Target, a PadR family transcriptional regulator from Pseudonocardia: MMRSYVQAHLDLLLLAAIRAEPGDGAAVIRHLRERSGGKFAPSSQRVYAALHHLERNRLVERYPEPRRYTLTNSGRRSLEMKRKELDSFVAGVHAVLGQGGAKARPTRAPAASPGSRSPRRG

Starting binder, a nanobody (VHH): QVQLQESGGGLVQAGGSLRLSCAASGSSFPIFYMGWYRQAPGKQREFVAISGSRRIEYAGSVKGRFTISRDNAKNTVYLQMNSLEPEDTAVYYCNVMDASGDYWGQGTQVTVSA

Backbone model:
């Protein structure tokens, strides 16, 4: 379910949105929806609660003029760590699923052929 | 859904004082911040003061003259305005945020006569 994935990664998504486009809570919600082609649309309640949590943990700062969230240095480090963790998880998933040249041809025993891996980012 | 009731505005002579109040009702969640903005005729709404989750902040033009405080038990924020100047004349808006959203009051007029 897409909603469960968005919820599980909401902190990452909020930190990324804020880094890309500092703004208020409404702007953050709009950014996620627009950048994901409508796929990431967490409820306003979940977003505002998560923004408050990020602020209390000093990962973001809220400024009153103009009204916006920005990342702290700790927030930038957290975003980078969460991004690397997600990349590693996705790479592991692809490895288990068996990438590469398995063809339309059938089944061999369930020992999957290894395939090429997705490019990694640094 | 949060409803805001502002009060305390009025007419006062320069050098005088007023105290604004804003009571928030209908919130099912803890309130994250409460604050005040103002809008003078023909100008954009501007920040005045905020009691945030970790600190209080003031606009430079009011620092030292205005004091924000809040009563969390009553979900009420106050703005004590001292040494008022004609340039403080504006509609003052309460702003409140909780997990359900970011809310604005309807505003209260403050008029400072020379």
């Amino acid at each position: 379910m897409m909603r469960s994935y968005v919820q599980a990664h909401l902190d990452l998504l909020l930190l990324a949105a804020i880094r890309a486009e500092p703004g208020d809570g409404a702007a953050v919600i709009r950014h996620l929806r627009e950048r994901s082609g409508g796929k990431f649309a967490p409820s306003s309640q979940r977003v505002y609660a998560a923004l408050h949590h990020l602020e209390r943990n000093r990962l973001v700062e809220r400024y009153p003029e103009p009204r916006r969230y920005t990342l702290t240095n700790s927030g930038r480090r957290s975003l980078e760590m969460k991004r690397k963790e997600l990349d590693s998880f996705v790479a592991g998933v692809h490895a288990v699923l068996g990438q590469g040249g398995a063809k339309a041809r059938p089944t061999r025993a369930p020992a999957a052929s290894p395939g090429s891996r997705s490019p990694r980012r640094g | 859904q949060v409803q805001l009731q502002e009060s305390g505005g009025g007419l006062v002579q320069a050098g005088g004082s007023l105290r604004l109040s804003c009571a928030a009702s209908g919130s099912s969640f803890p309130i994250f911040y409460m604050g005040w903005y103002r809008q003078a005729p023909g100008k954009q709404r501007e920040f005045v003061a905020i009691s945030g989750s970790r600190r209080i902040e003031y606009a430079g033009s009011v620092k030292g003259r205005f004091t924000i405080s809040r009563d969390n038990a009553k979900n009420t924020v106050y703005l004590q305005m001292n040494s008022l100047e004609p340039e403080d004349t504006a509609v003052y808006y309460c702003n409140v945020m909780d997990a359900s959203g970011d809310y604005w009051g309807q505003g209260t007029q403050v008029t400072v006569s020379a």

The site comprised a target helix bearing Tyr48, His52 and Glu55, and the strands and loops that follow it, including Glu61, Arg62, Pro64 and Arg67. Numbering is sequential along each chain, and all substitutions were in the binder. Structures and outcomes alike were computed, and none was measured in an experiment. Each mutant was built on and compared with the running best, initially the starting binder.

## Mutant 1

In p.Phe32Met + p.Glu57Asp + p.Asp102Glu, the original residues touched target Ala49 and His52 (Phe32, CDR1), Pro64 (Glu57, CDR2) and Arg67 (Asp102, CDR3). The combination was predicted to diminish binding. No reliable complex emerged, leaving it unclear which conservative change mattered.

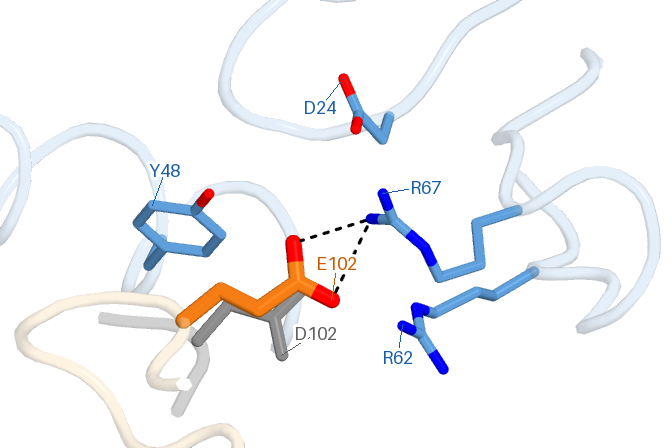
Binder p.Asp102Glu with target Arg62 and Arg67; close-ups show the old side chain in gray, the new in orange and target residues in blue. These views use one predicted model apiece and draw its polar contacts as dashes; the discussion ignores those that don't recur across predictions.

## Mutant 2

The CDR1 pair p.Phe32Gln + p.Tyr33Arg removed a ring lying against target Ala49 and His52 and a tyrosine that packed against and hydrogen-bonded to target Arg62. It was predicted to be severely damaging. The binding mode was uncertain, but an arginine facing target Arg62 might have been repelled.

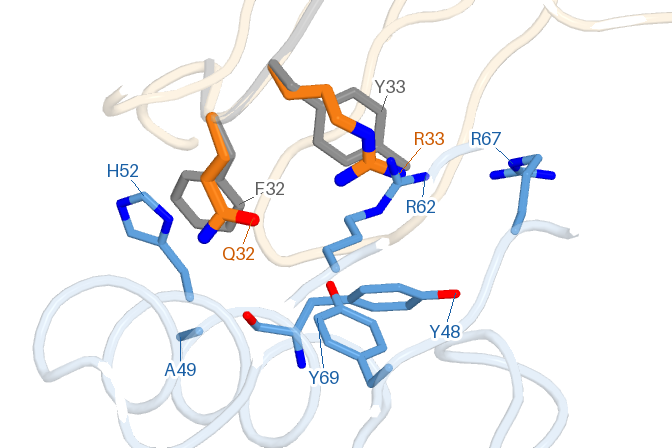
Binder p.Phe32Gln + p.Tyr33Arg, overlaid on the earlier pose, with target Ala49, His52 and Arg62.

## Mutant 3

With p.Tyr33Gln + p.Gly101Leu + p.Asp102Gln, the binder exchanged its ring on target Arg62, a CDR3 glycine grazing target Tyr48, and the aspartate paired with target Arg67. This was predicted to diminish binding greatly. The binder could not be placed reliably, and no single substitution could be blamed.

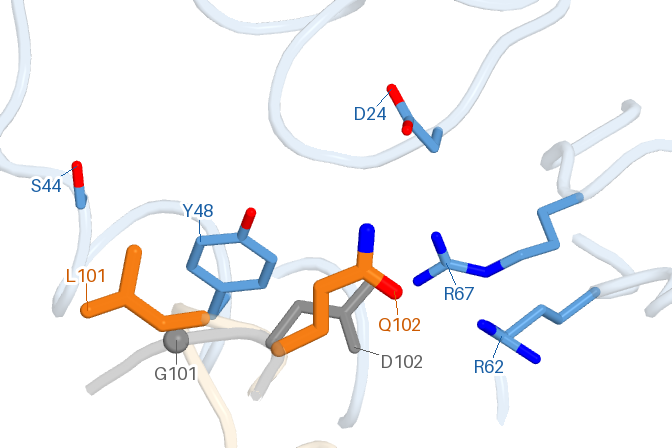
Binder p.Gly101Leu + p.Asp102Gln, overlaid on the earlier pose, with target Tyr48 and Arg67.

## Mutant 4

Alone, p.Phe32Gln replaced the ring on target Ala49 and His52 with an amide. It was predicted to be damaging. The pose was unresolved, but in this background glutamine apparently could not compensate for the lost packing.

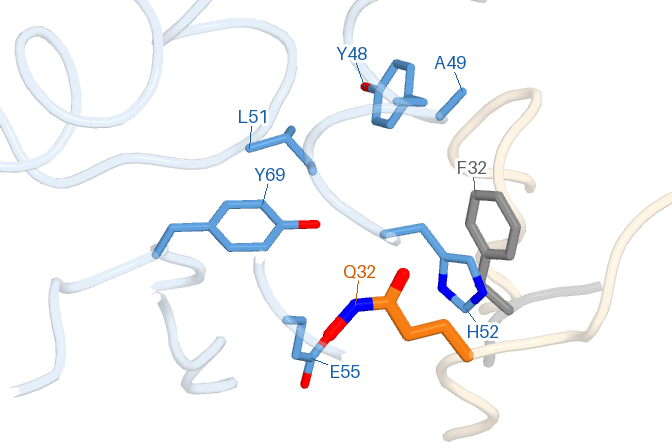
Binder p.Phe32Gln with target Ala49, His52 and Glu55.

## Mutant 5

The substitution p.Tyr33Met changed only the tyrosine contacting target Arg62. It was predicted to diminish binding sharply. No dependable pose resulted; a flexible thioether may be a poor replacement for a flat, six-membered ring against arginine.

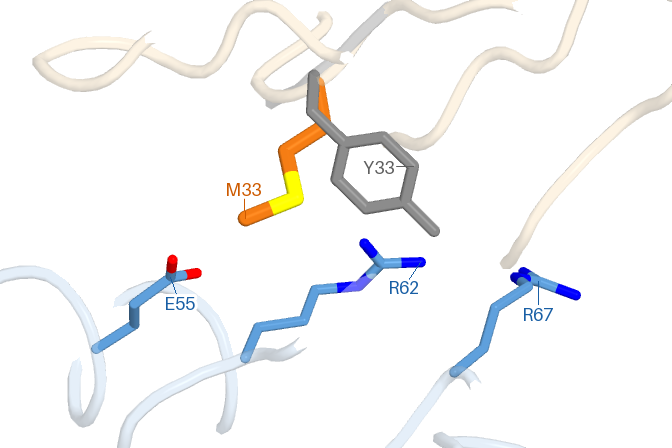
Binder p.Tyr33Met, overlaid on the earlier pose, with target Glu55 and Arg62.

## Mutant 6

In p.Asp102Asn, the aspartate salt-bridged to target Arg67 became an amide. This was predicted to be highly damaging. Although the complex was poorly defined, the similar size of the two residues pointed to lost charge as the cause.

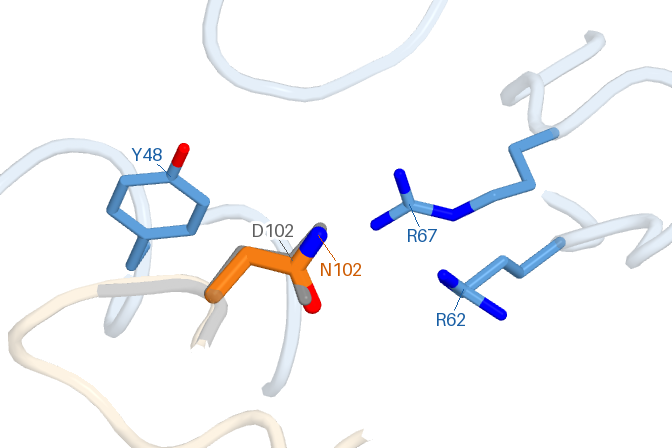
Binder p.Asp102Asn, overlaid on the earlier pose, with target Arg67.

## Mutant 7

The CDR1 substitution p.Phe29Arg replaced a ring resting on target Gln45. It was predicted to be tolerated, without gain, and was not kept. Arg29 packed against and hydrogen-bonded to the same glutamine. Binder Tyr33 switched its hydrogen bond from target Arg62 to Glu55, and binder Ile50 left target Pro64. Gains and losses may have balanced.

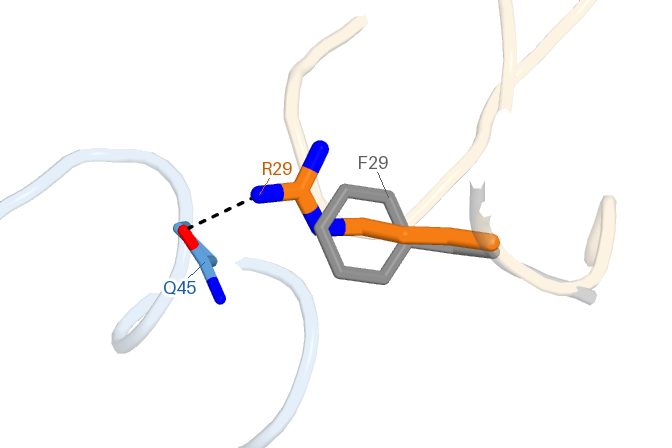
Binder p.Phe29Arg with target Gln45.

## Mutant 8

The pair p.Glu57Asn + p.Met97Glu altered a CDR2 contact with target Pro64 and a CDR3 contact with target Tyr48. It was predicted to leave binding essentially unchanged and was set aside. Glu97 formed a salt bridge with target Arg62 and hydrogen bonds to target His52 and Tyr69. However, Asn57 made no stable contact and binder Tyr33 lost its hydrogen bond, possibly offsetting those gains.

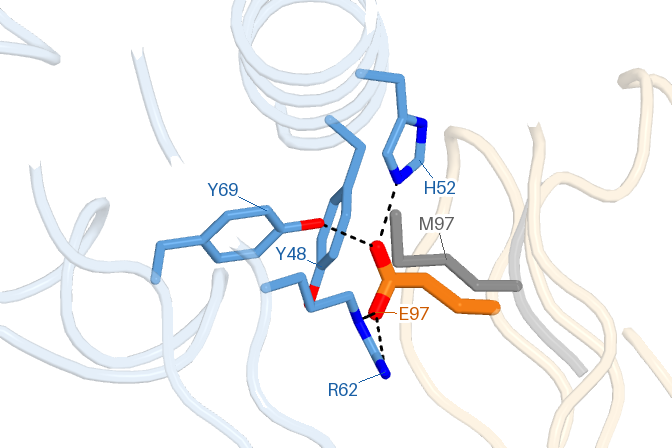
Binder p.Met97Glu with target Tyr48, His52, Arg62 and Tyr69.

## Mutant 9

In p.Arg55Asp + p.Gly101Asn, the CDR2 arginine salt-bridged to target Glu61 changed along with the glycine near target Tyr48. The pair was predicted to be severely damaging. No trustworthy pose was obtained, but charge reversal opposite target Glu61 was a plausible cause.

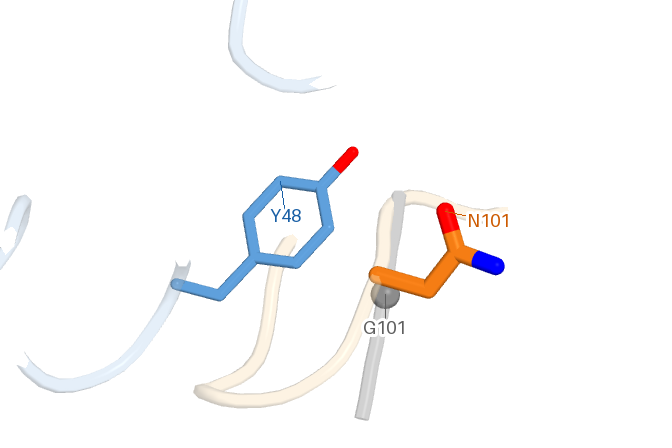
Binder p.Gly101Asn, overlaid on the earlier pose, with target Tyr48.

## Mutant 10

The set p.Arg54Gly + p.Glu57His + p.Met97Glu removed a CDR2 arginine that paired with target Glu61 while lying against the like-charged target Arg58, and changed the residues on target Pro64 and Tyr48. It was predicted to diminish binding. The new contacts could not be established, though glycine may have loosened CDR2.

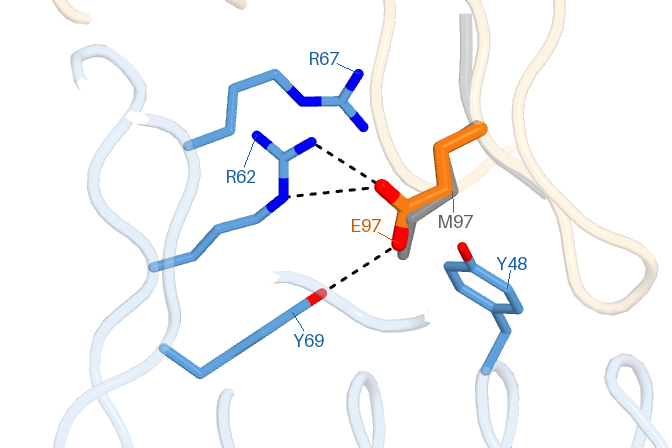
Binder p.Met97Glu with target Tyr48, Arg62 and Arg67.

## Mutant 11

Within CDR2, p.Arg54Ser + p.Arg55Gly + p.Glu57Phe replaced the arginines paired with target Glu61 and the glutamate on target Pro64. This was predicted to diminish binding greatly, and the starting binder remained the running best. The geometry was uncertain, but losing positive charge opposite target Glu61 may have contributed.

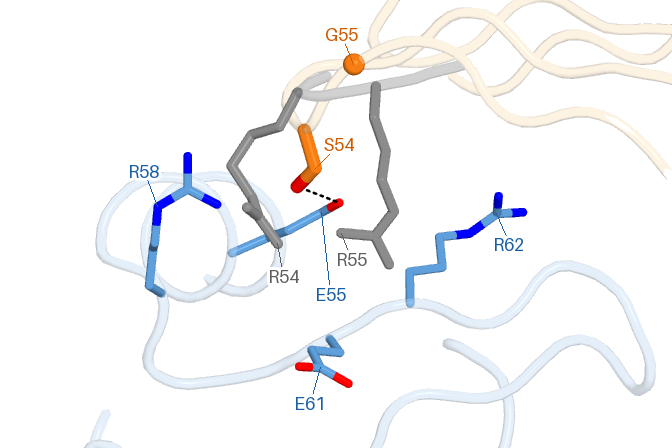
Binder p.Arg54Ser + p.Arg55Gly with target Arg58 and Glu61.

## Mutant 12

Here p.Met97Glu alone replaced the methionine on target Tyr48. It was predicted to boost binding and became the running best. Glu97 retained that packing, hydrogen-bonded to target His52 and Tyr69, and formed a salt bridge with target Arg62. Binder Tyr33 redirected its hydrogen bond to target Glu55. A carboxylate probably suited this basic, donor-rich patch, and the comparison suggested that p.Glu57Asn had cancelled the benefit in mutant 8.

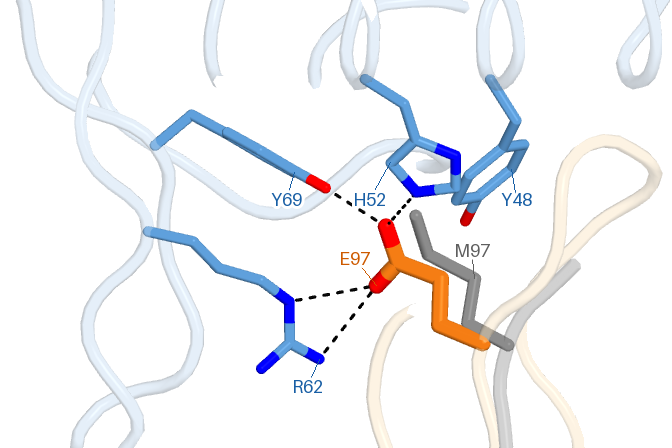
Binder p.Met97Glu with target Tyr48, His52, Arg62 and Tyr69.

## Mutant 13

The pair p.Tyr33Asn + p.Ser100Tyr changed the tyrosine contacting target Glu55 and Arg62 and a CDR3 serine whose backbone hydrogen-bonded to target Ser44. It was predicted to be highly damaging. No convincing complex was modelled. Loss of the ring at binder position 33 could have sufficed, as in mutant 5, although Tyr100 was not tested separately.

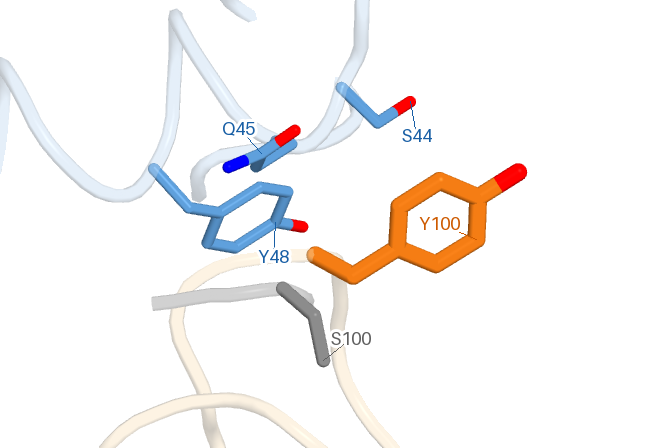
Binder p.Ser100Tyr with target Ser44, Gln45 and Tyr48.

## Mutant 14

The substitution p.Phe32Gln recurred on the Glu97 background, where Phe32 lay against target His52. It was predicted to be advantageous and was carried forward. Gln32 preserved that contact and hydrogen-bonded to target Glu55, although CDR3 lost contacts with target Ser44 and Tyr48. Only Glu97 distinguished this design from mutant 4; by anchoring the interface, it may have let a polar contact replace aromatic packing.

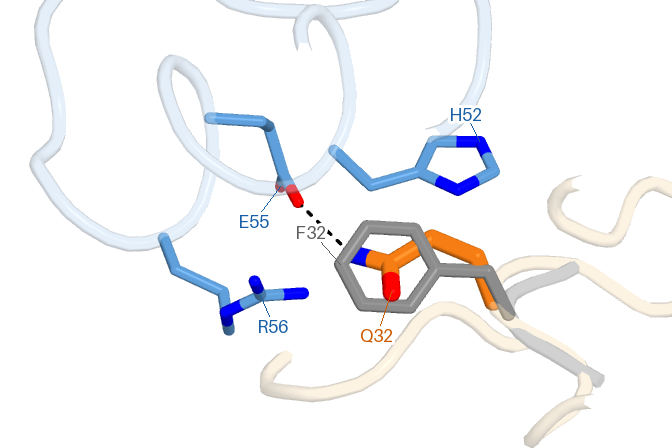
Binder p.Phe32Gln with target His52, Glu55 and Arg56.

## Mutant 15

In CDR3, p.Asp98Val + p.Ala99Met replaced an aspartate skimming target Tyr48 and His52 and an alanine on target Ala49. The pair was predicted to diminish binding. Neither new side chain found additional partners. Binder Glu97 shifted its packing from target His52 to Tyr69, and binder Ser100 regained its backbone hydrogen bond. These contacts did not clearly explain the decline.

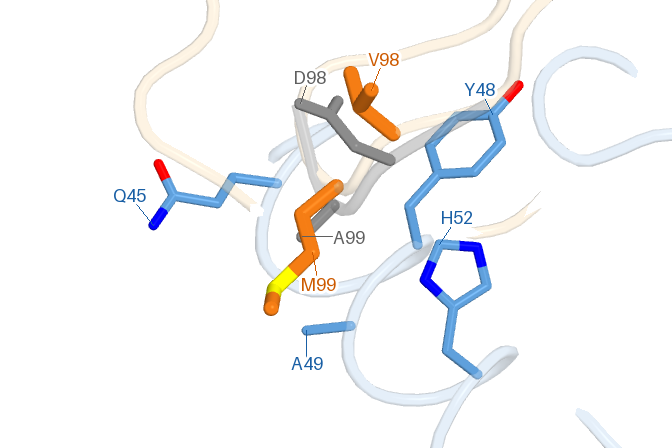
Binder p.Asp98Val + p.Ala99Met with target Tyr48, Ala49 and His52.

## Mutant 16

Before p.Arg54Trp + p.Glu57Tyr, binder Arg54 paired with target Glu55 beside target Arg58, and binder Glu57 touched target Pro64. The pair was predicted to boost binding, and both substitutions were kept. Trp54 hydrogen-bonded to target Glu55 and spread across target Arg58, Glu61 and Thr72. Tyr57 lay on target Tyr63 and Pro64 and hydrogen-bonded to target Glu61. Binder Gln32 gained hydrogen bonds to target Arg56 and the His52 backbone, while framework Tyr37 lost its contacts. Broader packing and relief of charge repulsion were likely contributors, though neither substitution was isolated.

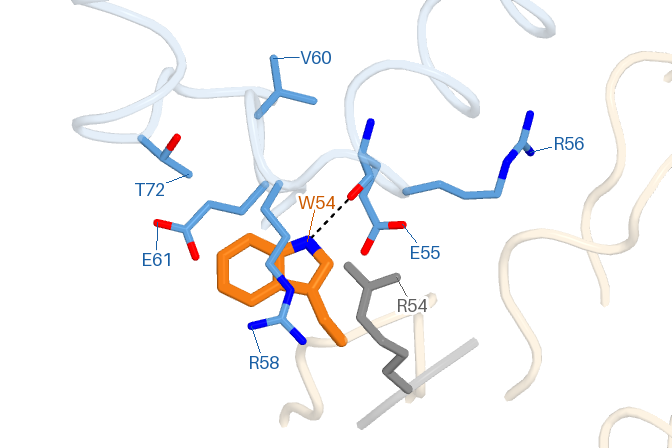
Binder p.Arg54Trp with target Glu55, Arg58, Glu61 and Thr72.

## Mutant 17

The set p.Tyr33Phe + p.Tyr57Phe + p.Ala99Pro removed hydroxyls from the ring on target Glu55 and Arg62 and the ring hydrogen-bonded to target Glu61, and replaced the alanine on target Ala49. It was predicted to be advantageous and became the running best. Phe33 additionally reached target His52, Phe57 traded its hydrogen bond for packing against target Arg62, and Pro99 covered target Tyr48, Ala49 and His52. The hydroxyls appeared dispensable here, and proline may have stiffened CDR3, but the contributions could not be separated.

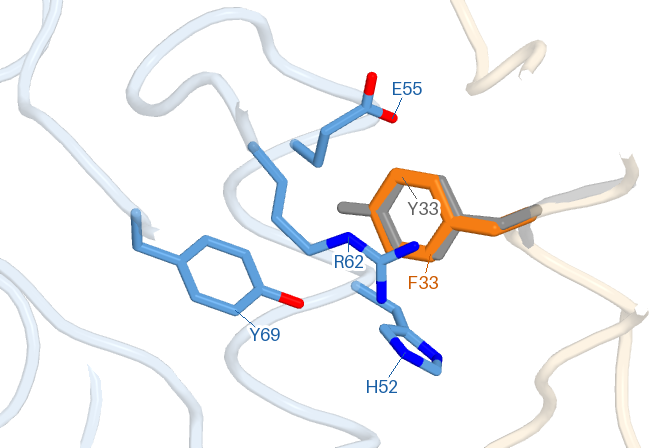
Binder p.Tyr33Phe with target His52, Glu55 and Arg62.

## Mutant 18

In p.Phe33His + p.Trp54Lys + p.Phe57Trp, the outgoing rings lay respectively against target His52, Glu55 and Arg62; target Glu55, Arg58, Glu61 and Thr72; and target Arg62 through Pro64. The set was predicted to diminish binding greatly. His33 hydrogen-bonded to target Glu55 but left target His52, Lys54 touched only the like-charged target Arg58, and Trp57 lost target Arg62. Binder Gln32 also lost hydrogen bonds, although framework Tyr37 regained its contacts. Reduced packing and renewed repulsion probably contributed.

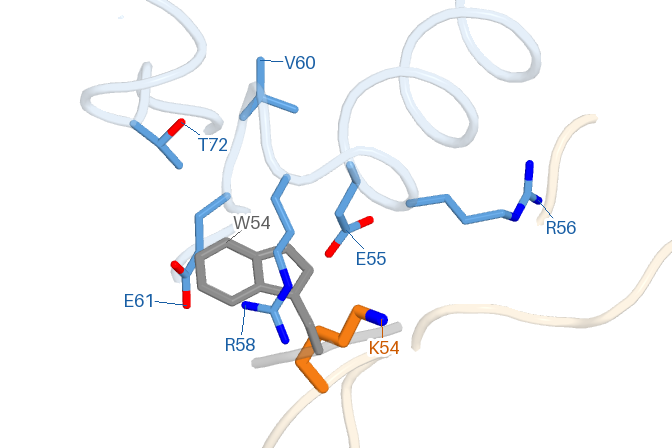
Binder p.Trp54Lys with target Glu55, Arg58, Glu61 and Thr72.

## Overall best design

Mutant 17 was the overall best, carrying p.Phe32Gln + p.Tyr33Phe + p.Arg54Trp + p.Glu57Phe + p.Met97Glu + p.Ala99Pro. Together, these substitutions were predicted to boost binding greatly over the start, and the interface was modelled with confidence.

Final binder: QVQLQESGGGLVQAGGSLRLSCAASGSSFPIQFMGWYRQAPGKQREFVAISGSWRIFYAGSVKGRFTISRDNAKNTVYLQMNSLEPEDTAVYYCNVEDPSGDYWGQGTQVTVSA

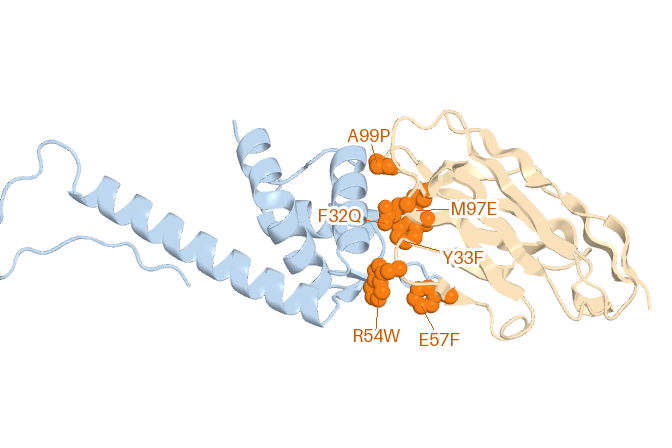
The final complex, with the target in pale blue, the binder in pale orange and side chains differing from the start as orange spheres.

## What the predictions favored

The predictions favored complementary charges: binder Glu97 and Asp102 facing the patch around target Arg62 and Arg67, and binder Arg55 facing target Glu61. Single substitutions supported both acids, whereas the binder arginine was changed only in combinations.

Around these charges, they favored broad packing from a six-membered aromatic ring at binder position 33 against target Arg62, tryptophan at 54 beside target Arg58, phenylalanine or tyrosine at 57 on target Pro64, and proline at 99 against the helix. The last three preferences rested on combined substitutions. Glutamine at binder position 32 suited target His52, Glu55 and Arg56, but helped only once Glu97 was present, while position 29 accepted either phenylalanine or arginine.

The predictions argued against neutralizing binder Asp102 or removing the ring at position 33. Less directly, they disfavored losing the positive charge at binder position 55, placing one at 54 beside target Arg58, shortening 57 to asparagine, and combining valine at 98 with methionine at 99.